# Mutating a nanobody against an HTH arsR-type domain-containing protein

The target is a bacterial HTH arsR-type domain-containing protein.

Target sequence: MTKKIAKSSKQTKEIYQRNAEIYKLLANPIRLEILDILKDREVSLDELSERVGIRKPNTSQHLAILRYLKVVTVRKEGQKAFYKIVDKRITEPSKILQKLWGNKSF

Starting nanobody, numbered sequentially along the chain: QVQLQESGGGLVQAGGSLRLSCVASGRTLGPTEDVWFRQAPGKERKFVAAIVGSSTMYAESVKGRFTISRDNAKNTVHLQMNSLKPEDTAVYYCHSFIFSTRGEYWGKGTQVTVSS

The two are predicted to dock like this:
Amino acid sequence: MTKKIAKSSKQTKEIYQRNAEIYKLLANPIRLEILDILKDREVSLDELSERVGIRKPNTSQHLAILRYLKVVTVRKEGQKAFYKIVDKRITEPSKILQKLWGNKSF
Amino acid sequence: QVQLQESGGGLVQAGGSLRLSCVASGRTLGPTEDVWFRQAPGKERKFVAAIVGSSTMYAESVKGRFTISRDNAKNTVHLQMNSLKPEDTAVYYCHSFIFSTRGEYWGKGTQVTVSS
């Protein structure tokens, strides 16, 4: 009983640690915007760069972080790269925050 | 007007250590996200480690061997690389994102070569 409870508590703490790491890398306004753009369809690097309003190399670096987190995948077609969100539910926390604090200053 | 300069790269034997530094010059940056990437010859640039405040994150391939840290007084980000392997051979780039301005800055890279 006691060892089983301690093992379960350790597994729960590891989940919080992993989730906190994910949140830290998602807590960037550029990456949140990229995910919102990707929520509905696959989008090219060129279009992402244009819509976010930053240069392609910077956009590509943000996408590399999102790929490391496994929340975005890439498909290569010749020299073009197309990005797709793995699960659009990753964008729901931002929607909740907007509903709760969208018009408030900190 | 922010410029990043990496240093600390070089040639090292497998099992050895190097400490990379990324110094930001110019204006005080305020809160930042700082990321090390690396790019091996013929490969795409890959995430290595990130720091935001006291929070850190590492690629699985370097976890336990590399440590990222930030010296706010010197506007410097460090990457301590221990137990180096030949597969760590790459040009290492620092990148800084400034939350208040959304400014993004890159270093020019520093070569790390790990011989077997």

All structures and binding effects described here are computed, not measured.

## Step 1: P31I and G103A

The mutations P31I and G103A leave predicted binding essentially unchanged. Neither position 31 in the nanobody's CDR1 nor position 103 in CDR3 makes lasting contact with the target, before or after. The starting design remains the baseline, the best design so far.

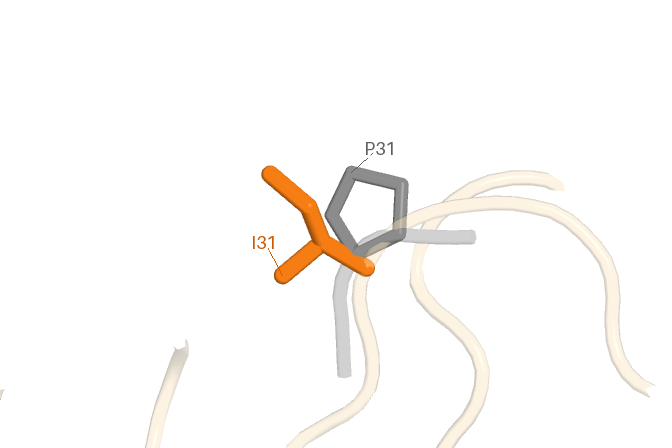
P31I, with the old side chain gray and the new one orange; target residues, blue in other close-ups, are too distant to appear. The close-ups each come from a single predicted structure, whose polar contacts are dashed; some don't hold up in repeat predictions, and the text doesn't count them.

## Step 2: F99Y and E104H

Together, F99Y and E104H in CDR3 are predicted to boost binding greatly. Phe99 rests against the target's Pro29, whereas Tyr99 only grazes Ala27, Asn28 and Arg31. His104 keeps the glutamate's hydrogen bond to target His62 and its contact with Asn58, and also reaches Ile54, which may suit a ring better than a carboxylate.

The nanobody also shifts, bringing its Val52 against target Leu25 and breaking the salt bridge from its Glu44 to target Arg67. Neither mutation can be credited alone, and both enter the baseline.

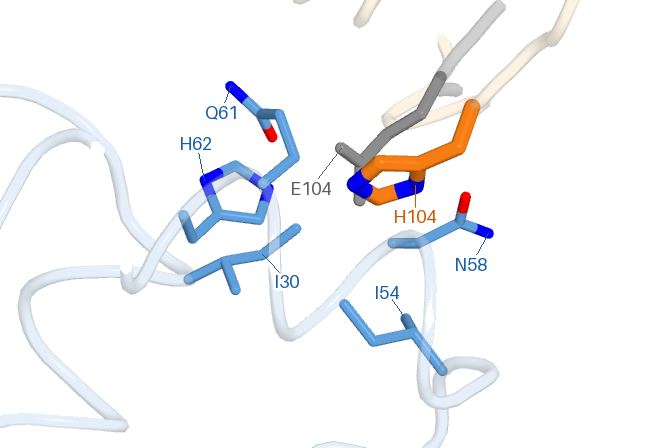
E104H beside target Ile30, Ile54, Asn58, Gln61 and His62.

## Step 3: M57Y

With M57Y in CDR2, computed binding goes up. Methionine lies against the target's Leu25, Ile65 and Tyr68. Tyrosine retains Leu25 and Tyr68 and extends to Glu21, hydrogen bonding to its backbone. The likely advantage is a ring that covers nonpolar surface while presenting a hydroxyl at its edge. Tyr57 is carried forward.

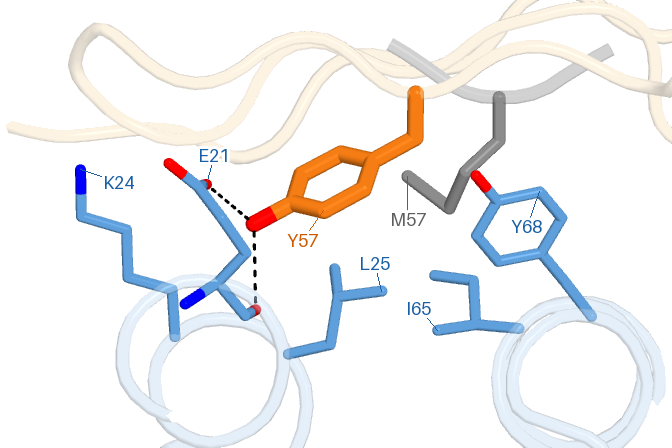
M57Y with target Glu21, Lys24, Leu25, Ile65 and Tyr68.

## Step 4: Y58P

The Y58P variant is predicted to bind better. In CDR2, Tyr58 only brushes the target's Tyr68, while Pro58 hydrogen bonds to it through the backbone. Proline restricts backbone motion and may steady the stretch carrying the nanobody's Tyr57. Pro58 joins the baseline.

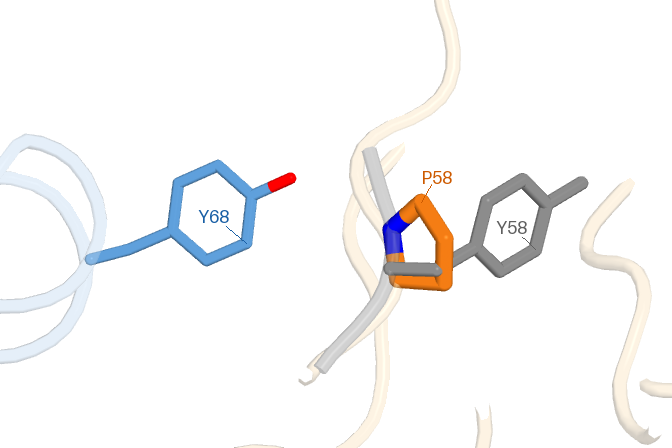
Y58P next to target Tyr68.

## Step 5: H95K

H95K in CDR3 is predicted to diminish binding sharply. Histidine sits against the target's Gln61. Lysine keeps that contact and adds hydrogen bonds to Gln61 and the backbone of Pro57, so the contacts do not explain the loss. Confining a flexible, charged side chain may cost more than those bonds return. His95 stays.

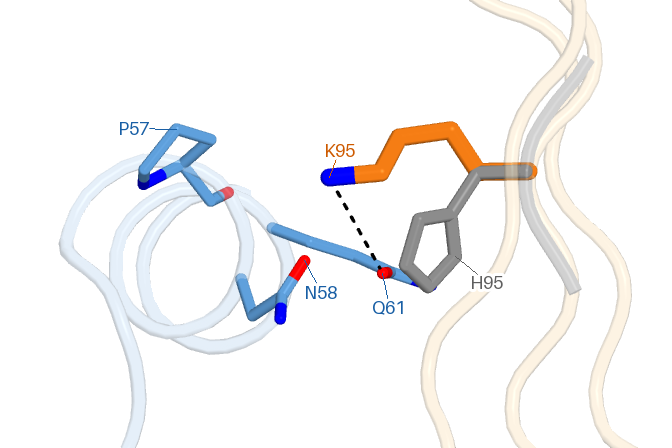
H95K near target Pro57, Asn58 and Gln61.

## Step 6: E33D and Y99L

Computed binding drops steeply with E33D in CDR1 and Y99L in CDR3. Asp33 preserves the glutamate's hydrogen bond to target Asn28 and salt bridge with Arg31. Leu99 trades light contact with target Ala27 and Asn28 for packing against Pro29. Farther away, the nanobody's Tyr57 loses its bond to the backbone of target Glu21. This step cannot separate the two mutations, and neither is kept.

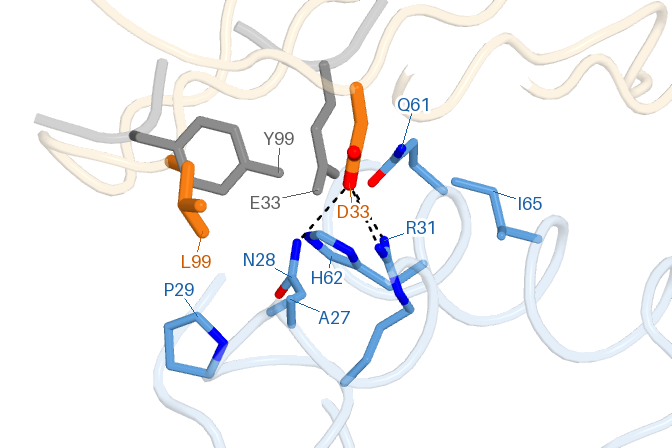
E33D and Y99L among target Ala27, Asn28, Pro29, Arg31, Gln61, His62 and Ile65.

## Step 7: Y99W

With Y99W, the nanobody is predicted to bind about as well as the baseline. Where tyrosine skims the target's Ala27 and Asn28, the larger tryptophan settles against both and against Pro29. Covering more of this target loop apparently brings little benefit, so Tyr99 remains.

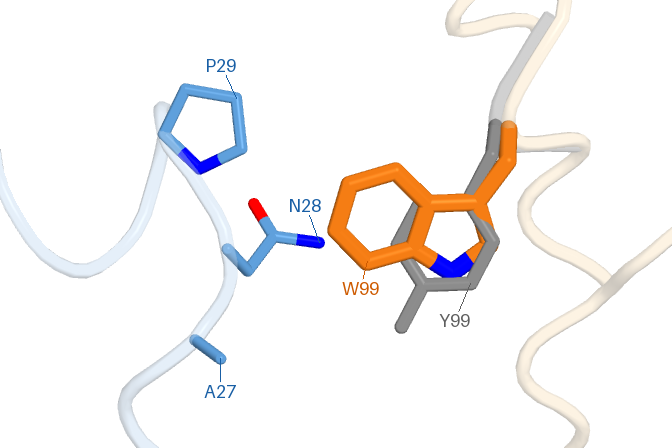
Y99W beside target Ala27, Asn28 and Pro29.

## Step 8: P58Y and H104D

The variant combining P58Y and H104D is predicted to bind much worse. The restored Tyr58 keeps the backbone hydrogen bond to target Tyr68, so that bond does not require proline. Asp104 still bonds to target His62 and touches Asn58 but, like the original glutamate, misses Ile54. Undoing step 4 and returning an acid to position 104 may both contribute. The baseline stands.

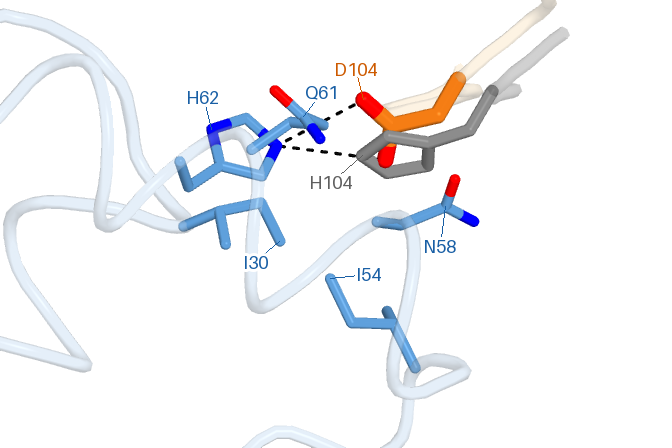
H104D with target Ile30, Ile54, Asn58, Gln61 and His62.

## Step 9: E33I and F97Y

Pairing E33I with F97Y sends computed binding far down. In the baseline, Glu33 bonds to the target's Asn28 and Arg31, and Phe97 in CDR3 nestles against Asn28, Ile30 and His62. The variant cannot be placed reliably on the target, so its contacts are unknown, as is the effect of the added hydroxyl at position 97. Both mutations are dropped.

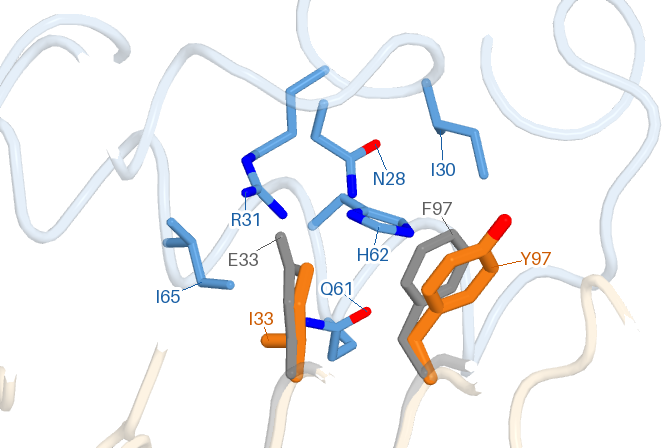
E33I and F97Y overlaid on the baseline pose, with target Asn28, Ile30, Arg31, Gln61, His62 and Ile65.

## Step 10: Y57D

Y57D is predicted to diminish binding severely. The baseline's Tyr57 lies against target Glu21, Leu25 and Tyr68, hydrogen bonding to both the backbone and side chain of Glu21. No dependable arrangement emerges for the variant. Aspartate plausibly suffers from lacking the ring and from bringing negative charge near that glutamate. Tyr57 is retained.

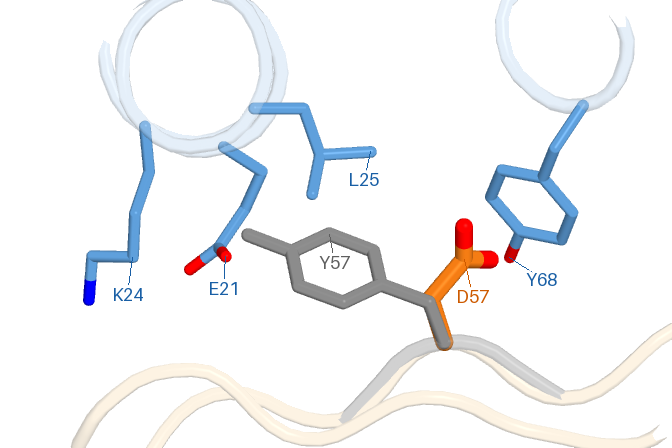
Y57D overlaid on the baseline pose, with target Glu21, Lys24, Leu25 and Tyr68.

## Step 11: Y57N

With Y57N, computed binding again falls a long way. Asparagine keeps the hydrogen bond to the backbone of target Glu21 and touches Lys24 and Leu25, but gives up Tyr68 and the bond to the Glu21 side chain. The nanobody's Pro58 also loses its bond to target Tyr68.

Asparagine is neutral, so charge cannot explain every loss here, and the ring's size and reach probably matter. The baseline is unchanged.

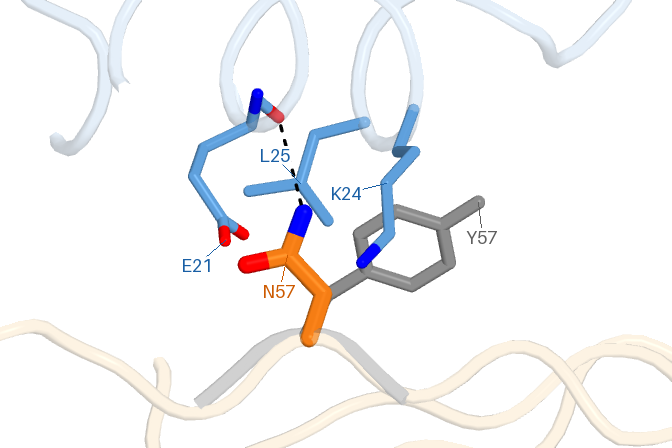
Y57N with target Glu21, Lys24 and Leu25, the baseline nanobody overlaid on the new pose.

## Step 12: S55T and Y57V

The CDR2 mutations S55T and Y57V yield a design predicted to bind far worse. Ser55 hydrogen bonds to target Glu21 and Lys24, whereas Thr55 keeps only the Glu21 bond and meets Leu25 and Tyr68. Val57, which has no hydroxyl, leaves target Glu21 and Leu25 and sits against Ala64, Ile65 and Tyr68.

The whole nanobody moves, and its Glu44 loses a salt bridge with target Lys76. Either mutation could drive this rearrangement, and neither is adopted.

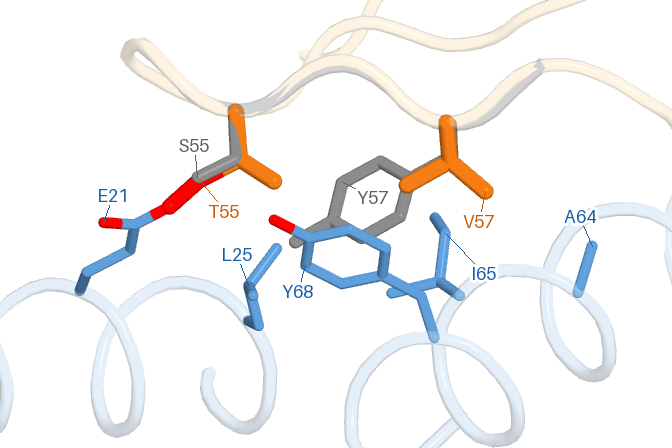
S55T and Y57V with target Glu21, Leu25, Ala64, Ile65 and Tyr68, the baseline nanobody overlaid on the new pose.

## Step 13: E33I

On its own, E33I is predicted to diminish binding drastically. Isoleucine's side chain can form neither the hydrogen bond to target Asn28 nor the salt bridge with Arg31, and the modelled complex is too uncertain to interpret. E33I is thus enough to produce a loss like that in step 9, which leaves the effect of F97Y unresolved. Glu33 stays.

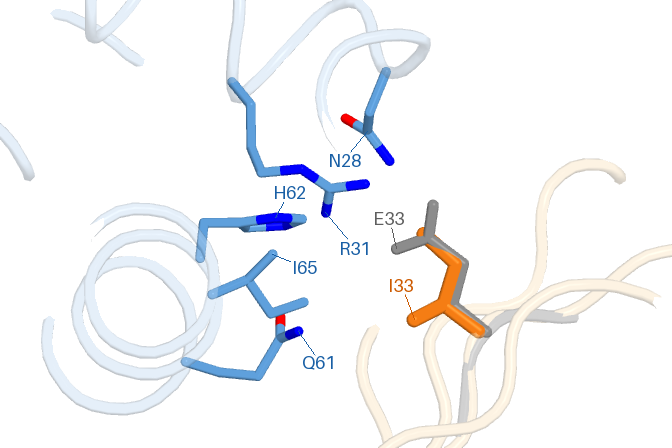
E33I overlaid on the baseline pose, with target Asn28, Arg31, Gln61, His62 and Ile65.

## Step 14: A59T

A59T in CDR2 leaves computed binding about level. Alanine and threonine both make only glancing contact with the target's Tyr68, so the added hydroxyl and methyl seem to find little to do. The baseline keeps Ala59.

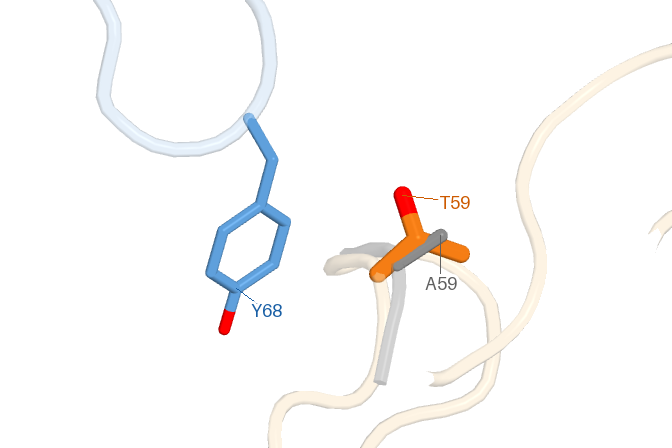
A59T near target Tyr68.

## Step 15: S54G and Y57R

Computed binding goes down markedly with S54G and Y57R in CDR2. Gly54 loses serine's faint contact with target Lys24. Arg57 forms a salt bridge with target Glu21 in place of tyrosine's hydrogen bonds and still lies along Leu25 and Tyr68.

Nearby, the nanobody's Ser55 and Pro58 lose their bonds to target Lys24 and Tyr68, respectively, although its Gly53 gains a backbone bond to Lys24. Charge pairing apparently cannot offset the other changes, though the glycine may share responsibility. Neither mutation is kept.

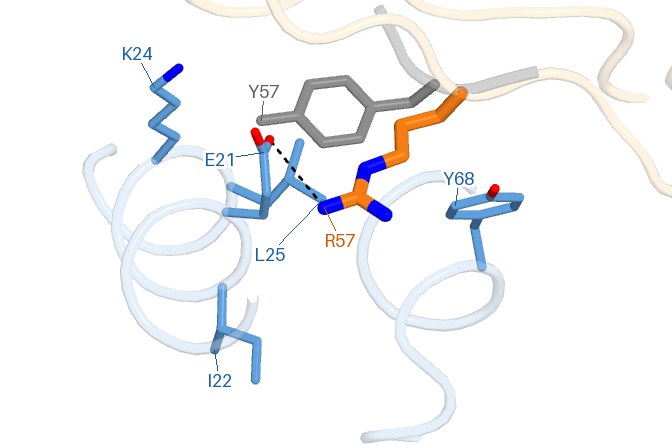
Y57R among target Glu21, Ile22, Lys24, Leu25 and Tyr68.

## Step 16: P58I and R102H

With P58I in CDR2 and R102H in CDR3, the nanobody is predicted to bind worse. Ile58 maintains the backbone bond to target Tyr68, and His102 rests against Pro29 as arginine does, so the contacts offer no explanation. Losing proline's rigidity or arginine's charge could matter. Pro58 and Arg102 remain.

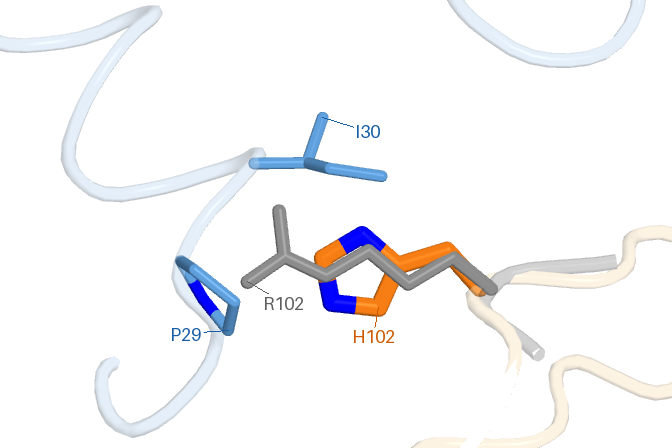
R102H beside target Pro29 and Ile30.

## Step 17: E33D

E33D alone is predicted to diminish binding greatly. Aspartate still bonds to target Asn28 and Arg31, but as in step 6, the nanobody's Tyr57 loses its hydrogen bond to the backbone of target Glu21. Aspartate is one methylene shorter than glutamate, and reaching the same partners may pull the interface out of alignment. Length seems to matter as well as charge, and Glu33 is retained.

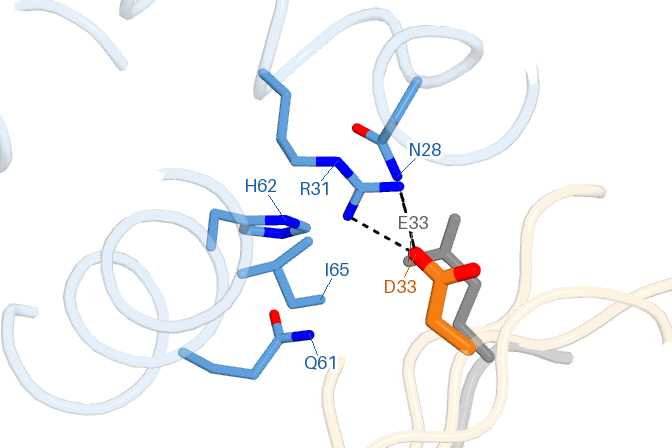
E33D with target Asn28, Arg31, Gln61, His62 and Ile65.

## Step 18: V35G

The CDR1 mutation V35G makes computed binding fall steeply. Valine only lightly touches target Gln61 and Ile65, and glycine makes no persistent contact. Yet the framework contacts rearrange: the nanobody's Phe37 moves from target Ala64 to Pro57, and its Glu44 and Phe47 let go of target Lys76 and Tyr68. Valine may support neighboring side chains or stiffen the backbone, and it stays.

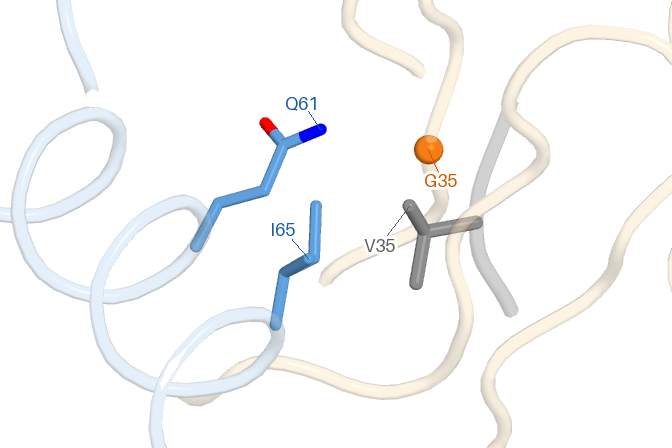
V35G near target Gln61 and Ile65.

## The resulting design: M57Y, Y58P, F99Y and E104H

The best design overall is the baseline reached in step 4. It is predicted to bind far better than the starting nanobody, and its interface is modelled with confidence.

Final sequence: QVQLQESGGGLVQAGGSLRLSCVASGRTLGPTEDVWFRQAPGKERKFVAAIVGSSTYPAESVKGRFTISRDNAKNTVHLQMNSLKPEDTAVYYCHSFIYSTRGHYWGKGTQVTVSS

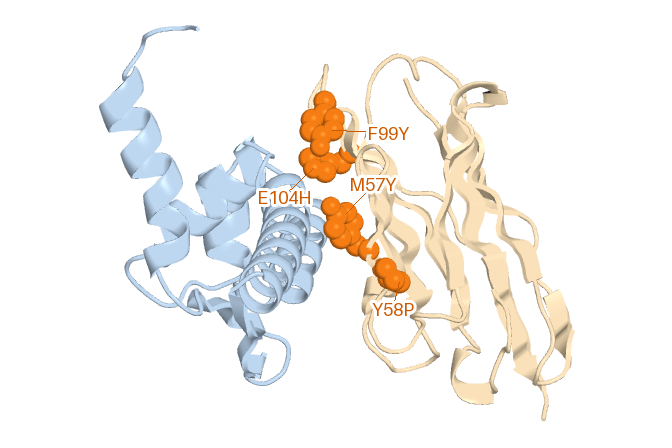
The final complex, with the target pale blue, the nanobody pale orange and the side chains that differ from the start as orange spheres.

## What this target wants from a binder

The predictions most clearly favor glutamate at nanobody position 33 and tyrosine at 57. Glu33 appears to have the charge and length to suit target Asn28 and Arg31. Tyr57 combines a ring against target Leu25 and Tyr68 with hydrogen bonding to Glu21. Around it, the favored design has Ser55 bonding to target Glu21 and Lys24, and a rigid proline at 58.

In CDR3, the predictions favor histidine over lysine at 95, against target Gln61. They also favor His104, facing target Ile54, Asn58 and His62, although that position is never changed alone. Phe97 covers target Asn28, Ile30 and His62, and Arg102 meets Pro29. The nanobody's framework adds the aromatic Phe37, Phe47 and Trp106, plus a salt bridge from Glu44 to target Lys76.

The computed results argue against shortening Glu33 or making it nonpolar, replacing Tyr57 with a small or charged residue, and removing the Val35 side chain. The mutations tried at 31, 59 and 103 make little predicted difference, as does tryptophan at 99. Extra contacts alone are a poor guide here: the predictions favor side chains that fit their own site while leaving the rest of the interface in place.